# Substitutions in a minibinder against guanylate kinase

The target is guanylate kinase from Pseudomonadota.

Target sequence: MNRGKIYVIAAPSGAGKSTLVNALCKLDSNVQLSISHTTRGIRPGEEHGVNYFFTSIDDFKNMIDKNEFLEYAEVYGNMYGTNITTIKDFLATGKDILLEIDWQGARQIRKLFNDAVLIFIAPPSLEILEKRLRDRKTDSQEVIEKRLALAREDMAHAAEFDYIIINDDFDTALQDLCSIIRAGRNKTARKLEIIKQKFDLNSGKEL

Starting binder: MTEYEKLFRALARLLRRYLRLQRKYRATPRGDRAGRAFWRREMYQQYIKIRRMLRLMEEELEYEAAREFAREFGQ

In silico complex, binder last:
């Protein structure tokens, strides 16, 4: 079966990851963002299966009991989780999936999917990242410093990724991301089944 | 108080808890491998919450922007 590929996208907060990923998904119909499960209620303008899988507390607990989550957490009174079974089912359709997760989750994904592609999106500089964090009027100096420390920790793990994209010029970064996704579709393992069928290479020969 | 402000207050609490866990990890002797592994796991679990909270704050800003656009141009 010609399974789709999982792409892990990690970035420190403020690096512009969300804008890049949203633009990619508009340009490329064969890749989709992974959709998390939540117990938070749906809001006006949101859609089940698009923003989240809006899930009852009982159903979420059942998924926990079945060990279906890569990770989950209770945050601000609601549960959120990345369901591995849902990801596997989506990949089985032959489409690619983007998973937004940190470097620690990327390590777990690599263990579960040995062909996973890990992409790190870096800000142009730590100075620009700091400016973005300080532009929040409600952030205290302590909170800003701690968020910067976490961002530096994320940056320190960038070498573990297969690709690094510096998000300076948006169009260049988007082209880089698109190129990685498209190149992945052209790997031999993904194209060979098509060629075998089209050229009848399975008749008496093994590949 | 806006949903963003509520999330921000929750983030501040999570960050303070992370700092406490970090101090416990640093105070654990390097020879105490089981103790250091325990605190590292606790820090990782707290880190997951912080990363999810940061993502929720980004999503809230996008949601508010989309709703504000709809109110200005949908009437």
């Amino acid at each position: 079966m010609n399974r789709g590929k999982i792409y892990v996208i990690a970035a420190p907060s403020g690096a512009g990851k969300s804008t890049l990923v949203n633009a990619l998904c508009k340009l490329d119909s064969n890749v989709q963002l992974s959709i998390s499960h939540t117990t938070r209620g749906i809001r006006p303008g949101e859609e089940h299966g698009v923003n989240y899988f809006f899930t009852s507390i009982d159903d979420f607990k059942n998924m926990i009991d079945k060990n279906e989550f890569l990770e989950y957490a209770e945050v601000y009174g609601n549960m959120y989780g990345t369901n591995i079974t849902t990801i596997k089912d989506f990949l089985a359709t032959g489409k690619d999936i983007l998973l937004e997760i940190d470097w620690q989750g990327a390590r777990q994904i690599r263990k579960l999917f040995n062909d996973a592609v890990l992409i790190f999106i870096a800000p142009p500089s730590l100075e620009i990242l700091e400016k973005r964090l300080r532009d929040r009027k409600t952030d205290s100096q302590e909170v800003i410093e701690k968020r910067l420390a976490l961002a530096r920790e994320d940056m320190a793990h960038a070498a573990e990724f297969d690709y690094i994209i510096i998000n300076d010029d948006f169009d260049t970064a988007l082209q880089d991301l698109c190129s990685i996704i498209r190149a992945g579709r052209n790997k031999t393992a993904r194209k060979l089944e098509i060629i075998k069928q089209k050229f009848d290479l399975n008749s008496g020969k093994e590949l | 108080m806006t949903e963003y402000e509520k999330l921000f207050r929750a983030l501040a609490r999570l960050l303070r808890r992370y700092l406490r866990l970090q101090r416990k990890y640093r105070a654990t002797p390097r020879g105490d491998r089981a103790g250091r592994a325990f605190w590292r796991r606790e820090m990782y679990q707290q880190y997951i919450k912080i990363r999810r909270m940061l993502r929720l704050m980004e999503e809230e800003l996008e949601y508010e922007a989309a709703r504000e656009f709809a109110r200005e141009f949908g009437q």

All structures and binding effects described here are computed rather than measured, so they may be mistaken.

## The first helix and the far end of the second

A12M/Q22S leaves predicted affinity about where it was. In the binder's first helix, Ala12 only grazes target Val143, while the longer methionine lies against both Val143 and Glu142. Binder position 22 has no lasting contact as either glutamine or serine. The added contact brings no net benefit, so the starting design remains the running best.

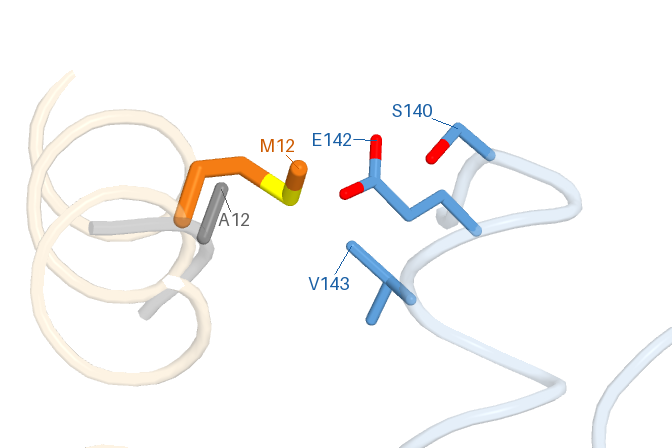
A12M beside target Ser140, Glu142 and Val143, with the old side chain in gray, the new one in orange and target residues in blue. The close-ups each come from a single predicted structure, whose polar contacts are dashed; some don't hold up in repeat predictions, and the text doesn't count them.

With Y63R, the modelled interaction gets much weaker. Tyr63, late in the binder's second helix, rests against target Arg43 and hydrogen bonds to the backbone of target Pro44. The mutant cannot be placed reliably on the target. A likely reason is that an aromatic ring makes a good partner for arginine, whereas a second arginine brings like charges together.

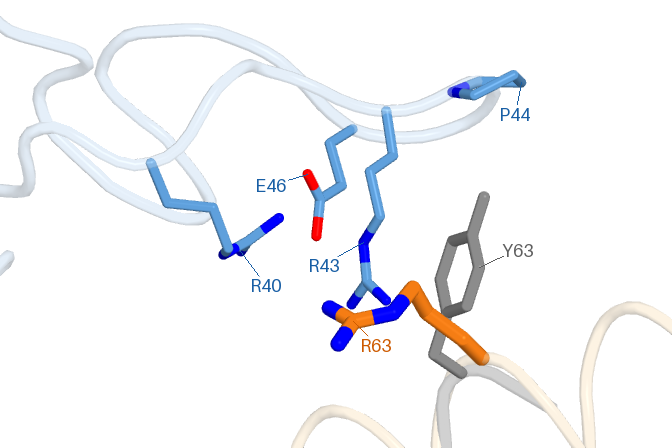
Y63R, overlaid on the earlier design's pose, near target Arg40, Arg43 and Pro44.

Predicted affinity falls for I50V/E58M. Binder position 50 only brushes target Leu150 before and after. Binder Glu58 hydrogen bonds to target Ser18, and methionine trades that bond for packing against target Arg136. Losing the polar contact may be the cost, though the two substitutions are not tested separately.

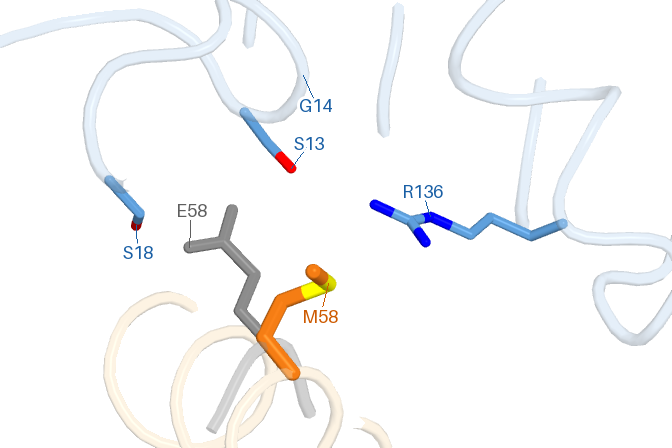
E58M among target Ser13, Gly14, Ser18 and Arg136.

L19E raises predicted affinity and is carried forward in the new running best. Leu19, on the binder's first helix, hardly reaches target Lys146. Glutamate both packs against that lysine and forms a salt bridge with it, and binder Arg16 also settles against target Glu142. The gain plausibly comes from replacing an underused hydrophobic side chain with a charge that complements its neighbor.

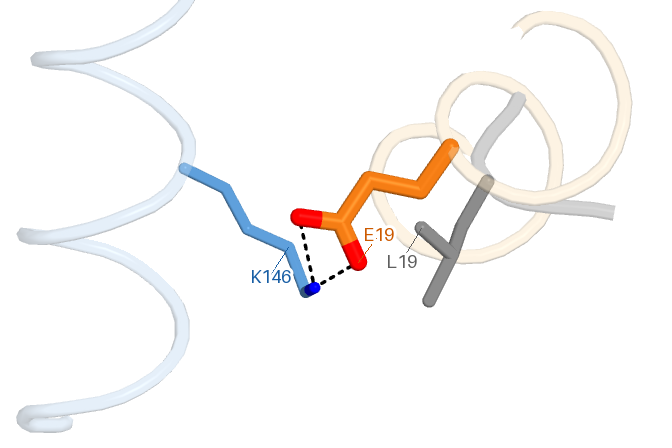
L19E next to target Lys146.

## Aromatic and charged contacts along both helices

Y44R/Y63R sends predicted affinity sharply down. Binder Tyr44 normally sits against target Gln104 and hydrogen bonds to target Gln108, while binder Tyr63 covers target Arg43. With both rings gone, no dependable binding arrangement emerges. Y63R is already very damaging alone, so this mutant says little about position 44.

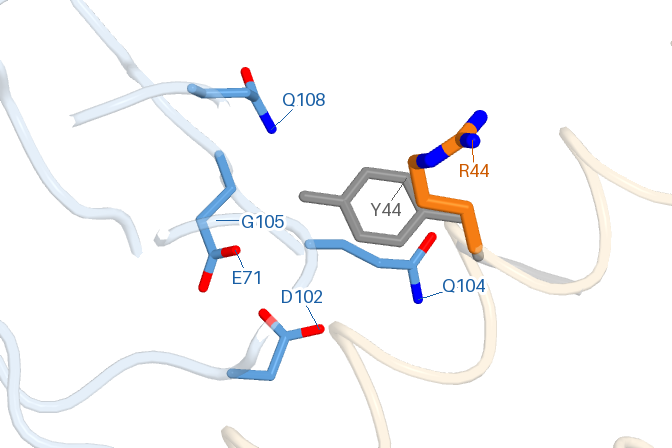
Y44R, overlaid on the earlier design's pose, near target Glu71, Gln104 and Gln108.

For F8W/E60K, the modelled interaction is far weaker. Binder Phe8 fits against target Thr138, Asp139 and Val143, and the bulkier tryptophan loses the Asp139 contact. Binder Glu60 forms a salt bridge with target Arg43, whereas lysine finds no stable partner. Packing by binder Lys6, Leu15 and Ile48 also suffers. Reversing a charge beside an arginine is an obvious suspect, but the larger ring may contribute.

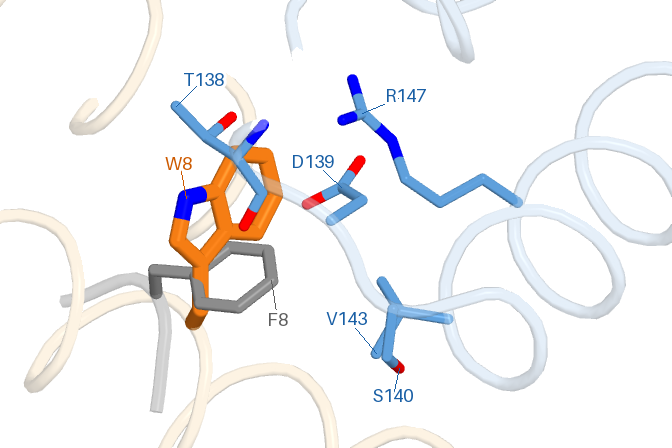
F8W with target Thr138, Asp139, Val143 and Arg147.

The mutant Y4S/E59W shows a large fall in predicted affinity. In the running best, binder Tyr4 only skims target Arg136 and Thr138, while binder Glu59 lies against target Tyr52 and hydrogen bonds to it. The mutant has no trustworthy docked structure to inspect. Tryptophan may be too bulky for this polar site, although the loss of Tyr4 cannot be ruled out as a cause.

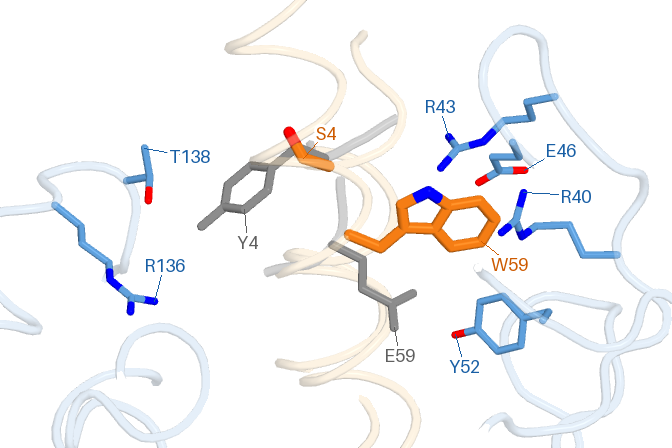
E59W and Y4S, overlaid on the earlier design's pose, with target Arg43, Tyr52, Arg136 and Thr138.

R51P greatly weakens the modelled interaction. Arg51, in the middle of the binder's second helix, makes a salt bridge to target Glu71 and leans on target Ile101. Proline gives up both and touches target Asp102 instead. It also lacks the backbone NH that a helix needs, and the resulting distortion could explain why binder Phe8, Leu15 and Arg16 lose contacts on the other helix.

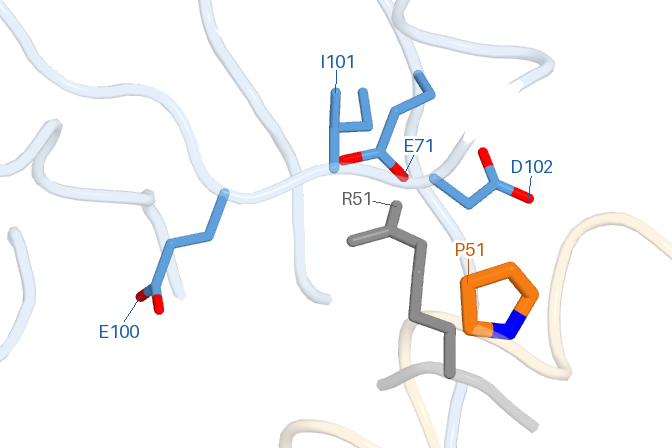
R51P beside target Glu71, Glu100, Ile101 and Asp102.

## Facing target Val143 and Arg147

Predicted affinity holds roughly steady with L11F/R16K. Phenylalanine at binder position 11 packs against target Val143 and Arg147, which leucine scarcely reaches. Meanwhile, lysine at binder position 16 loses the arginine's salt bridge to target Glu142 and its packing on target Lys146. A gain and a loss may cancel, or neither may matter much. Neither substitution is kept.

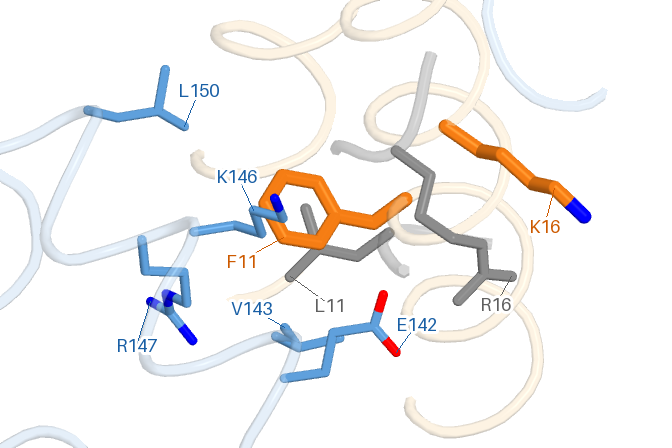
L11F and R16K facing target Glu142, Val143, Lys146 and Arg147.

A12Q makes no real difference to the modelled interaction. The binder's new glutamine only brushes target Ser140 and Val143, little more than alanine does. Position 12 appears to lie at the rim of the interface, where a longer side chain has room but little to do.

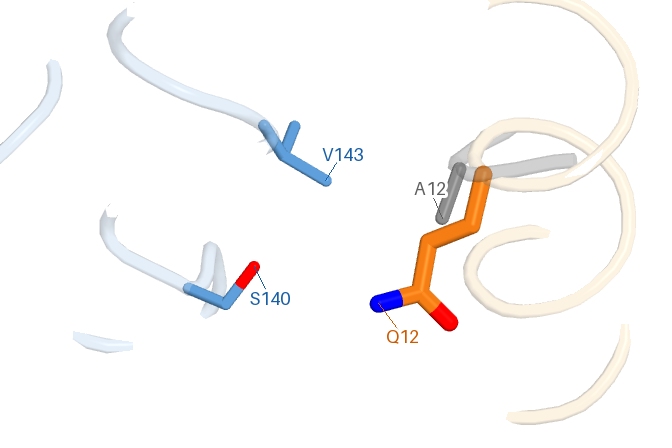
A12Q near target Ser140 and Val143.

After L54M, predicted affinity is essentially unchanged. Leu54, in the binder's second helix, rests on target Arg147, and methionine keeps that contact while extending to target Ser13. Either hydrophobic side chain seems adequate here, and the running best keeps its leucine.

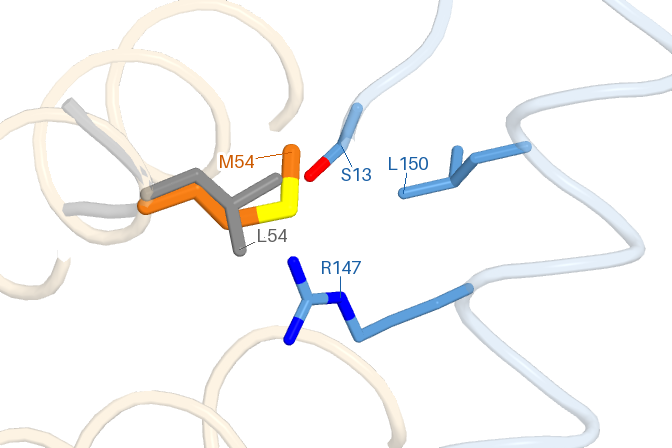
L54M with target Ser13, Arg147 and Leu150.

## Along the target strands at Glu71 and Tyr80

Q45M/I48K leaves the modelled interaction about as strong as before. Binder position 45 has no persistent contact in either form. Lysine at binder position 48 preserves the isoleucine's packing against target Glu71 and adds a salt bridge, but binder Lys6, Leu15 and Tyr18 lose some packing. A new salt bridge need not pay off, partly because both charges must shed water to form it.

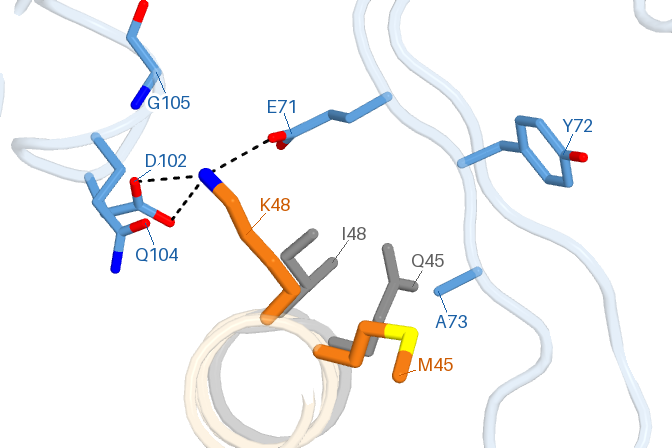
I48K and Q45M near target Glu71, Tyr72, Ala73 and Asp102.

With A12F/I48M, predicted affinity falls. Phenylalanine at binder position 12 reaches target Glu142, and methionine at binder position 48 still lies against target Glu71. Elsewhere, binder Phe8, Leu15 and Arg16 lose packing against target Thr138, Val143 and Glu142, respectively. The rigid ring may crowd its neighbors, but similar losses occur in neutral mutants, so the contacts do not settle the cause.

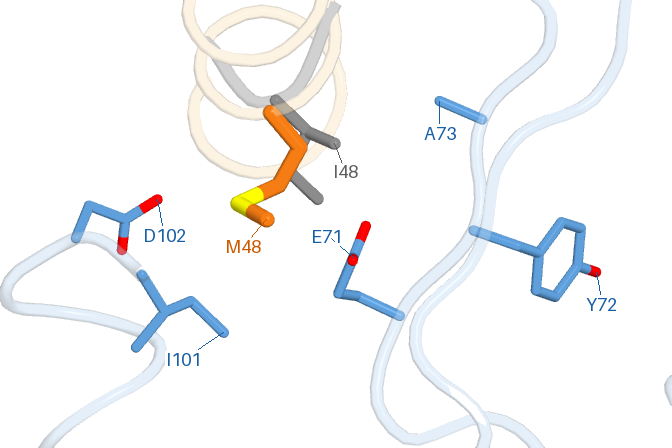
I48M beside target Glu71, Ala73 and Ile101.

The modelled interaction gets stronger with K6R/R52I, and both substitutions join L19E in the running best. Arginine at binder position 6 makes less contact with target Tyr76 than lysine does. Isoleucine at binder position 52 drops the arginine's hydrogen bond to target Ser36 but stays against target Val75 and Tyr80. A compact hydrophobic side chain plausibly suits that patch better than a charged one, although neither substitution is tested alone.

The surrounding contacts shift too. Binder Ala10 now meets target Tyr76, binder Tyr44 packs against target Glu71, and binder Gln45 hydrogen bonds to the backbone of target Tyr72. In exchange, binder Arg55 loses its salt bridge to target Glu100, binder Leu56 leaves target Val75, and binder Tyr63 no longer bonds to the backbone of target Pro44.

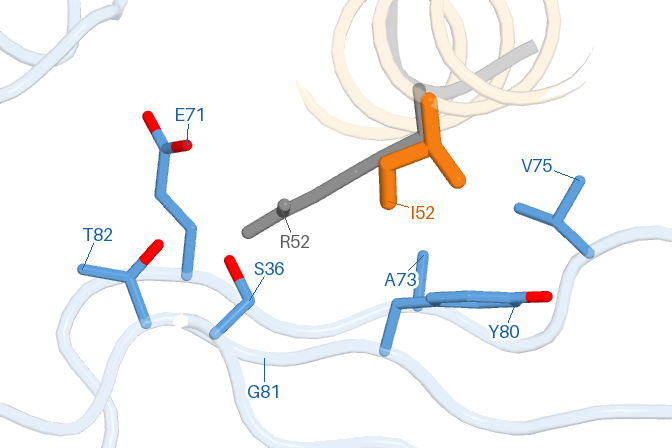
R52I with target Ser36, Val75 and Tyr80.

## Around the interface tyrosines

A12R/Y47F has no appreciable effect on predicted affinity and is not retained. Arginine at binder position 12 lies against target Val143. Phenylalanine at binder position 47 keeps the tyrosine's packing on target Asp102 and Leu150 but cannot hydrogen bond to target Asp154. This suggests the hydroxyl is dispensable, unless its loss is offset by the arginine or by a new salt bridge between binder Glu58 and target Arg136.

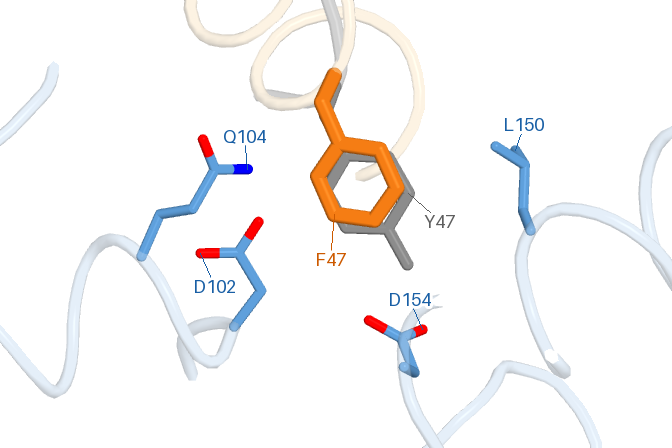
Y47F among target Asp102, Gln104, Leu150 and Asp154.

Predicted affinity drops steeply for R6W/E60R. Binder Arg6 has only a glancing contact with target Tyr76, while binder Glu60 pairs with target Arg43. The mutant finds no convincing position on the target. As in the mutant containing E60K, a positive charge replaces the acid facing that arginine, which points to position 60, although each case includes another substitution.

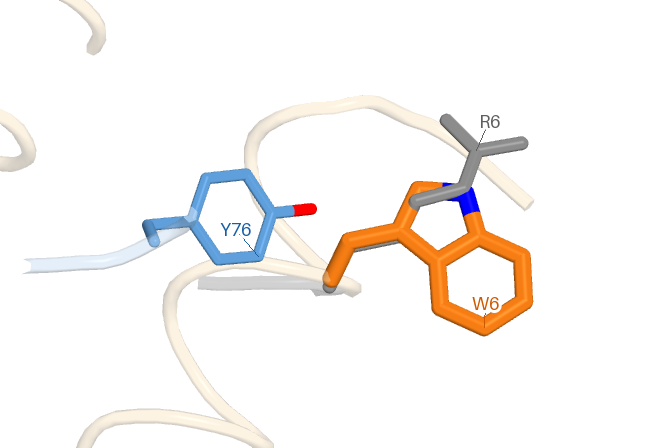
R6W, overlaid on the earlier design's pose, beside target Tyr76.

L15F/Y44W weakens the modelled interaction. Phenylalanine at binder position 15 keeps the leucine's contacts with target Val143 and Lys146 and adds target Arg147. In the running best, binder Tyr44 hydrogen bonds to target Glu71, Gln108 and the Gly105 backbone, and tryptophan replaces this network with a bond to target Gln104. Binder Arg16 also loses its salt bridge, and binder Tyr18 loses its hold on target Leu150 and Glu153. Either larger side chain could be responsible.

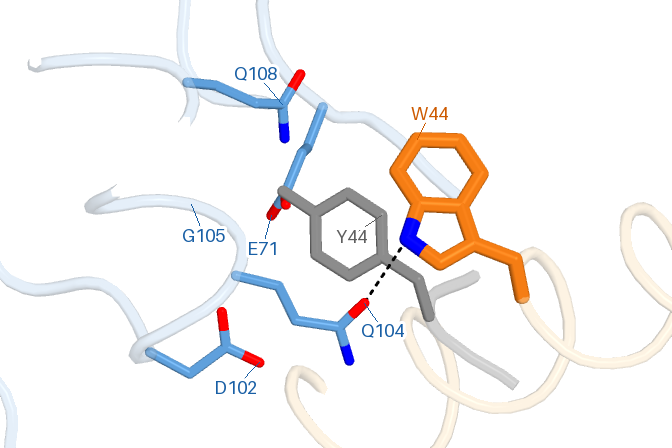
Y44W with target Glu71, Gln104, Gly105 and Gln108.

For R6V/Y63Q, predicted affinity falls a long way. The substitutions remove binder Arg6 from the edge of target Tyr76 and take away the binder ring that rests on target Arg43, and the resulting complex is too uncertain to interpret. Valine may play a part. Still, glutamine is uncharged, so together with Y63R this suggests that losing the ring matters beyond any charge repulsion.

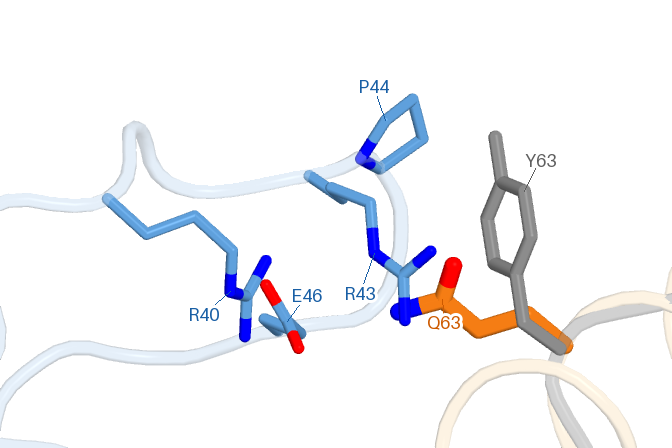
Y63Q, overlaid on the earlier design's pose, near target Arg40, Arg43 and Pro44.

## The whole interface

The best design in the series carries K6R/L19E/R52I. Its predicted affinity is far higher than that of the start, and its interface is modelled with confidence.

Final binder: MTEYERLFRALARLLRRYERLQRKYRATPRGDRAGRAFWRREMYQQYIKIRIMLRLMEEELEYEAAREFAREFGQ

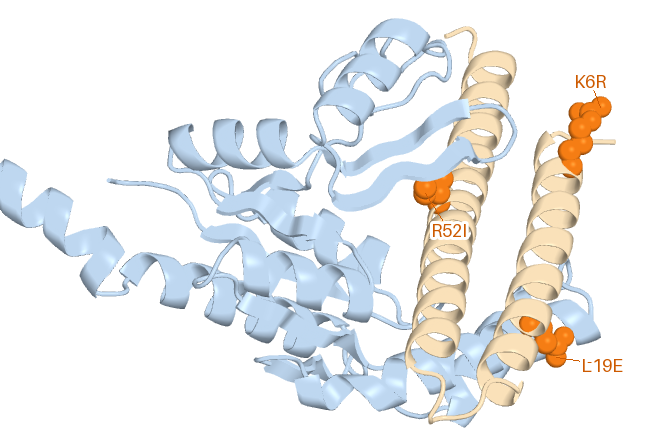
The final complex, with the target in pale blue, the binder in pale orange and the side chains that differ from the start as orange spheres.

On the binder's first helix, the predictions favor hydrophobic packing bordered by complementary charges. Binder Phe8 and Leu15 cover target Val143, and binder Leu7 and Ala10 meet target Tyr76. An acid at binder position 19, facing target Lys146, is the one improvement isolated by a single substitution.

On the second helix, they favor binder Tyr44 for hydrogen bonds around target Glu71 and Gln108, an aromatic ring at binder position 47 against target Leu150, and binder Arg51 paired with target Glu71 and Asp102. Hydrophobic side chains at binder positions 52, 53 and 56 cover the target's Val75 and Tyr80 patch. Further along, the favored arrangement has binder Glu59 bonded to target Tyr52, with binder Glu60 and Tyr63 both engaging target Arg43.

The predictions argue against proline at binder position 51, a positive charge at 60 or 63, and loss of the ring at 63. Every mutant that introduces tryptophan also fares worse, though always alongside a second substitution. Extra contacts from binder positions 11, 12 and 54 bring no predicted gain in these mutants, so matching the local charge and polarity looks more useful than adding bulk.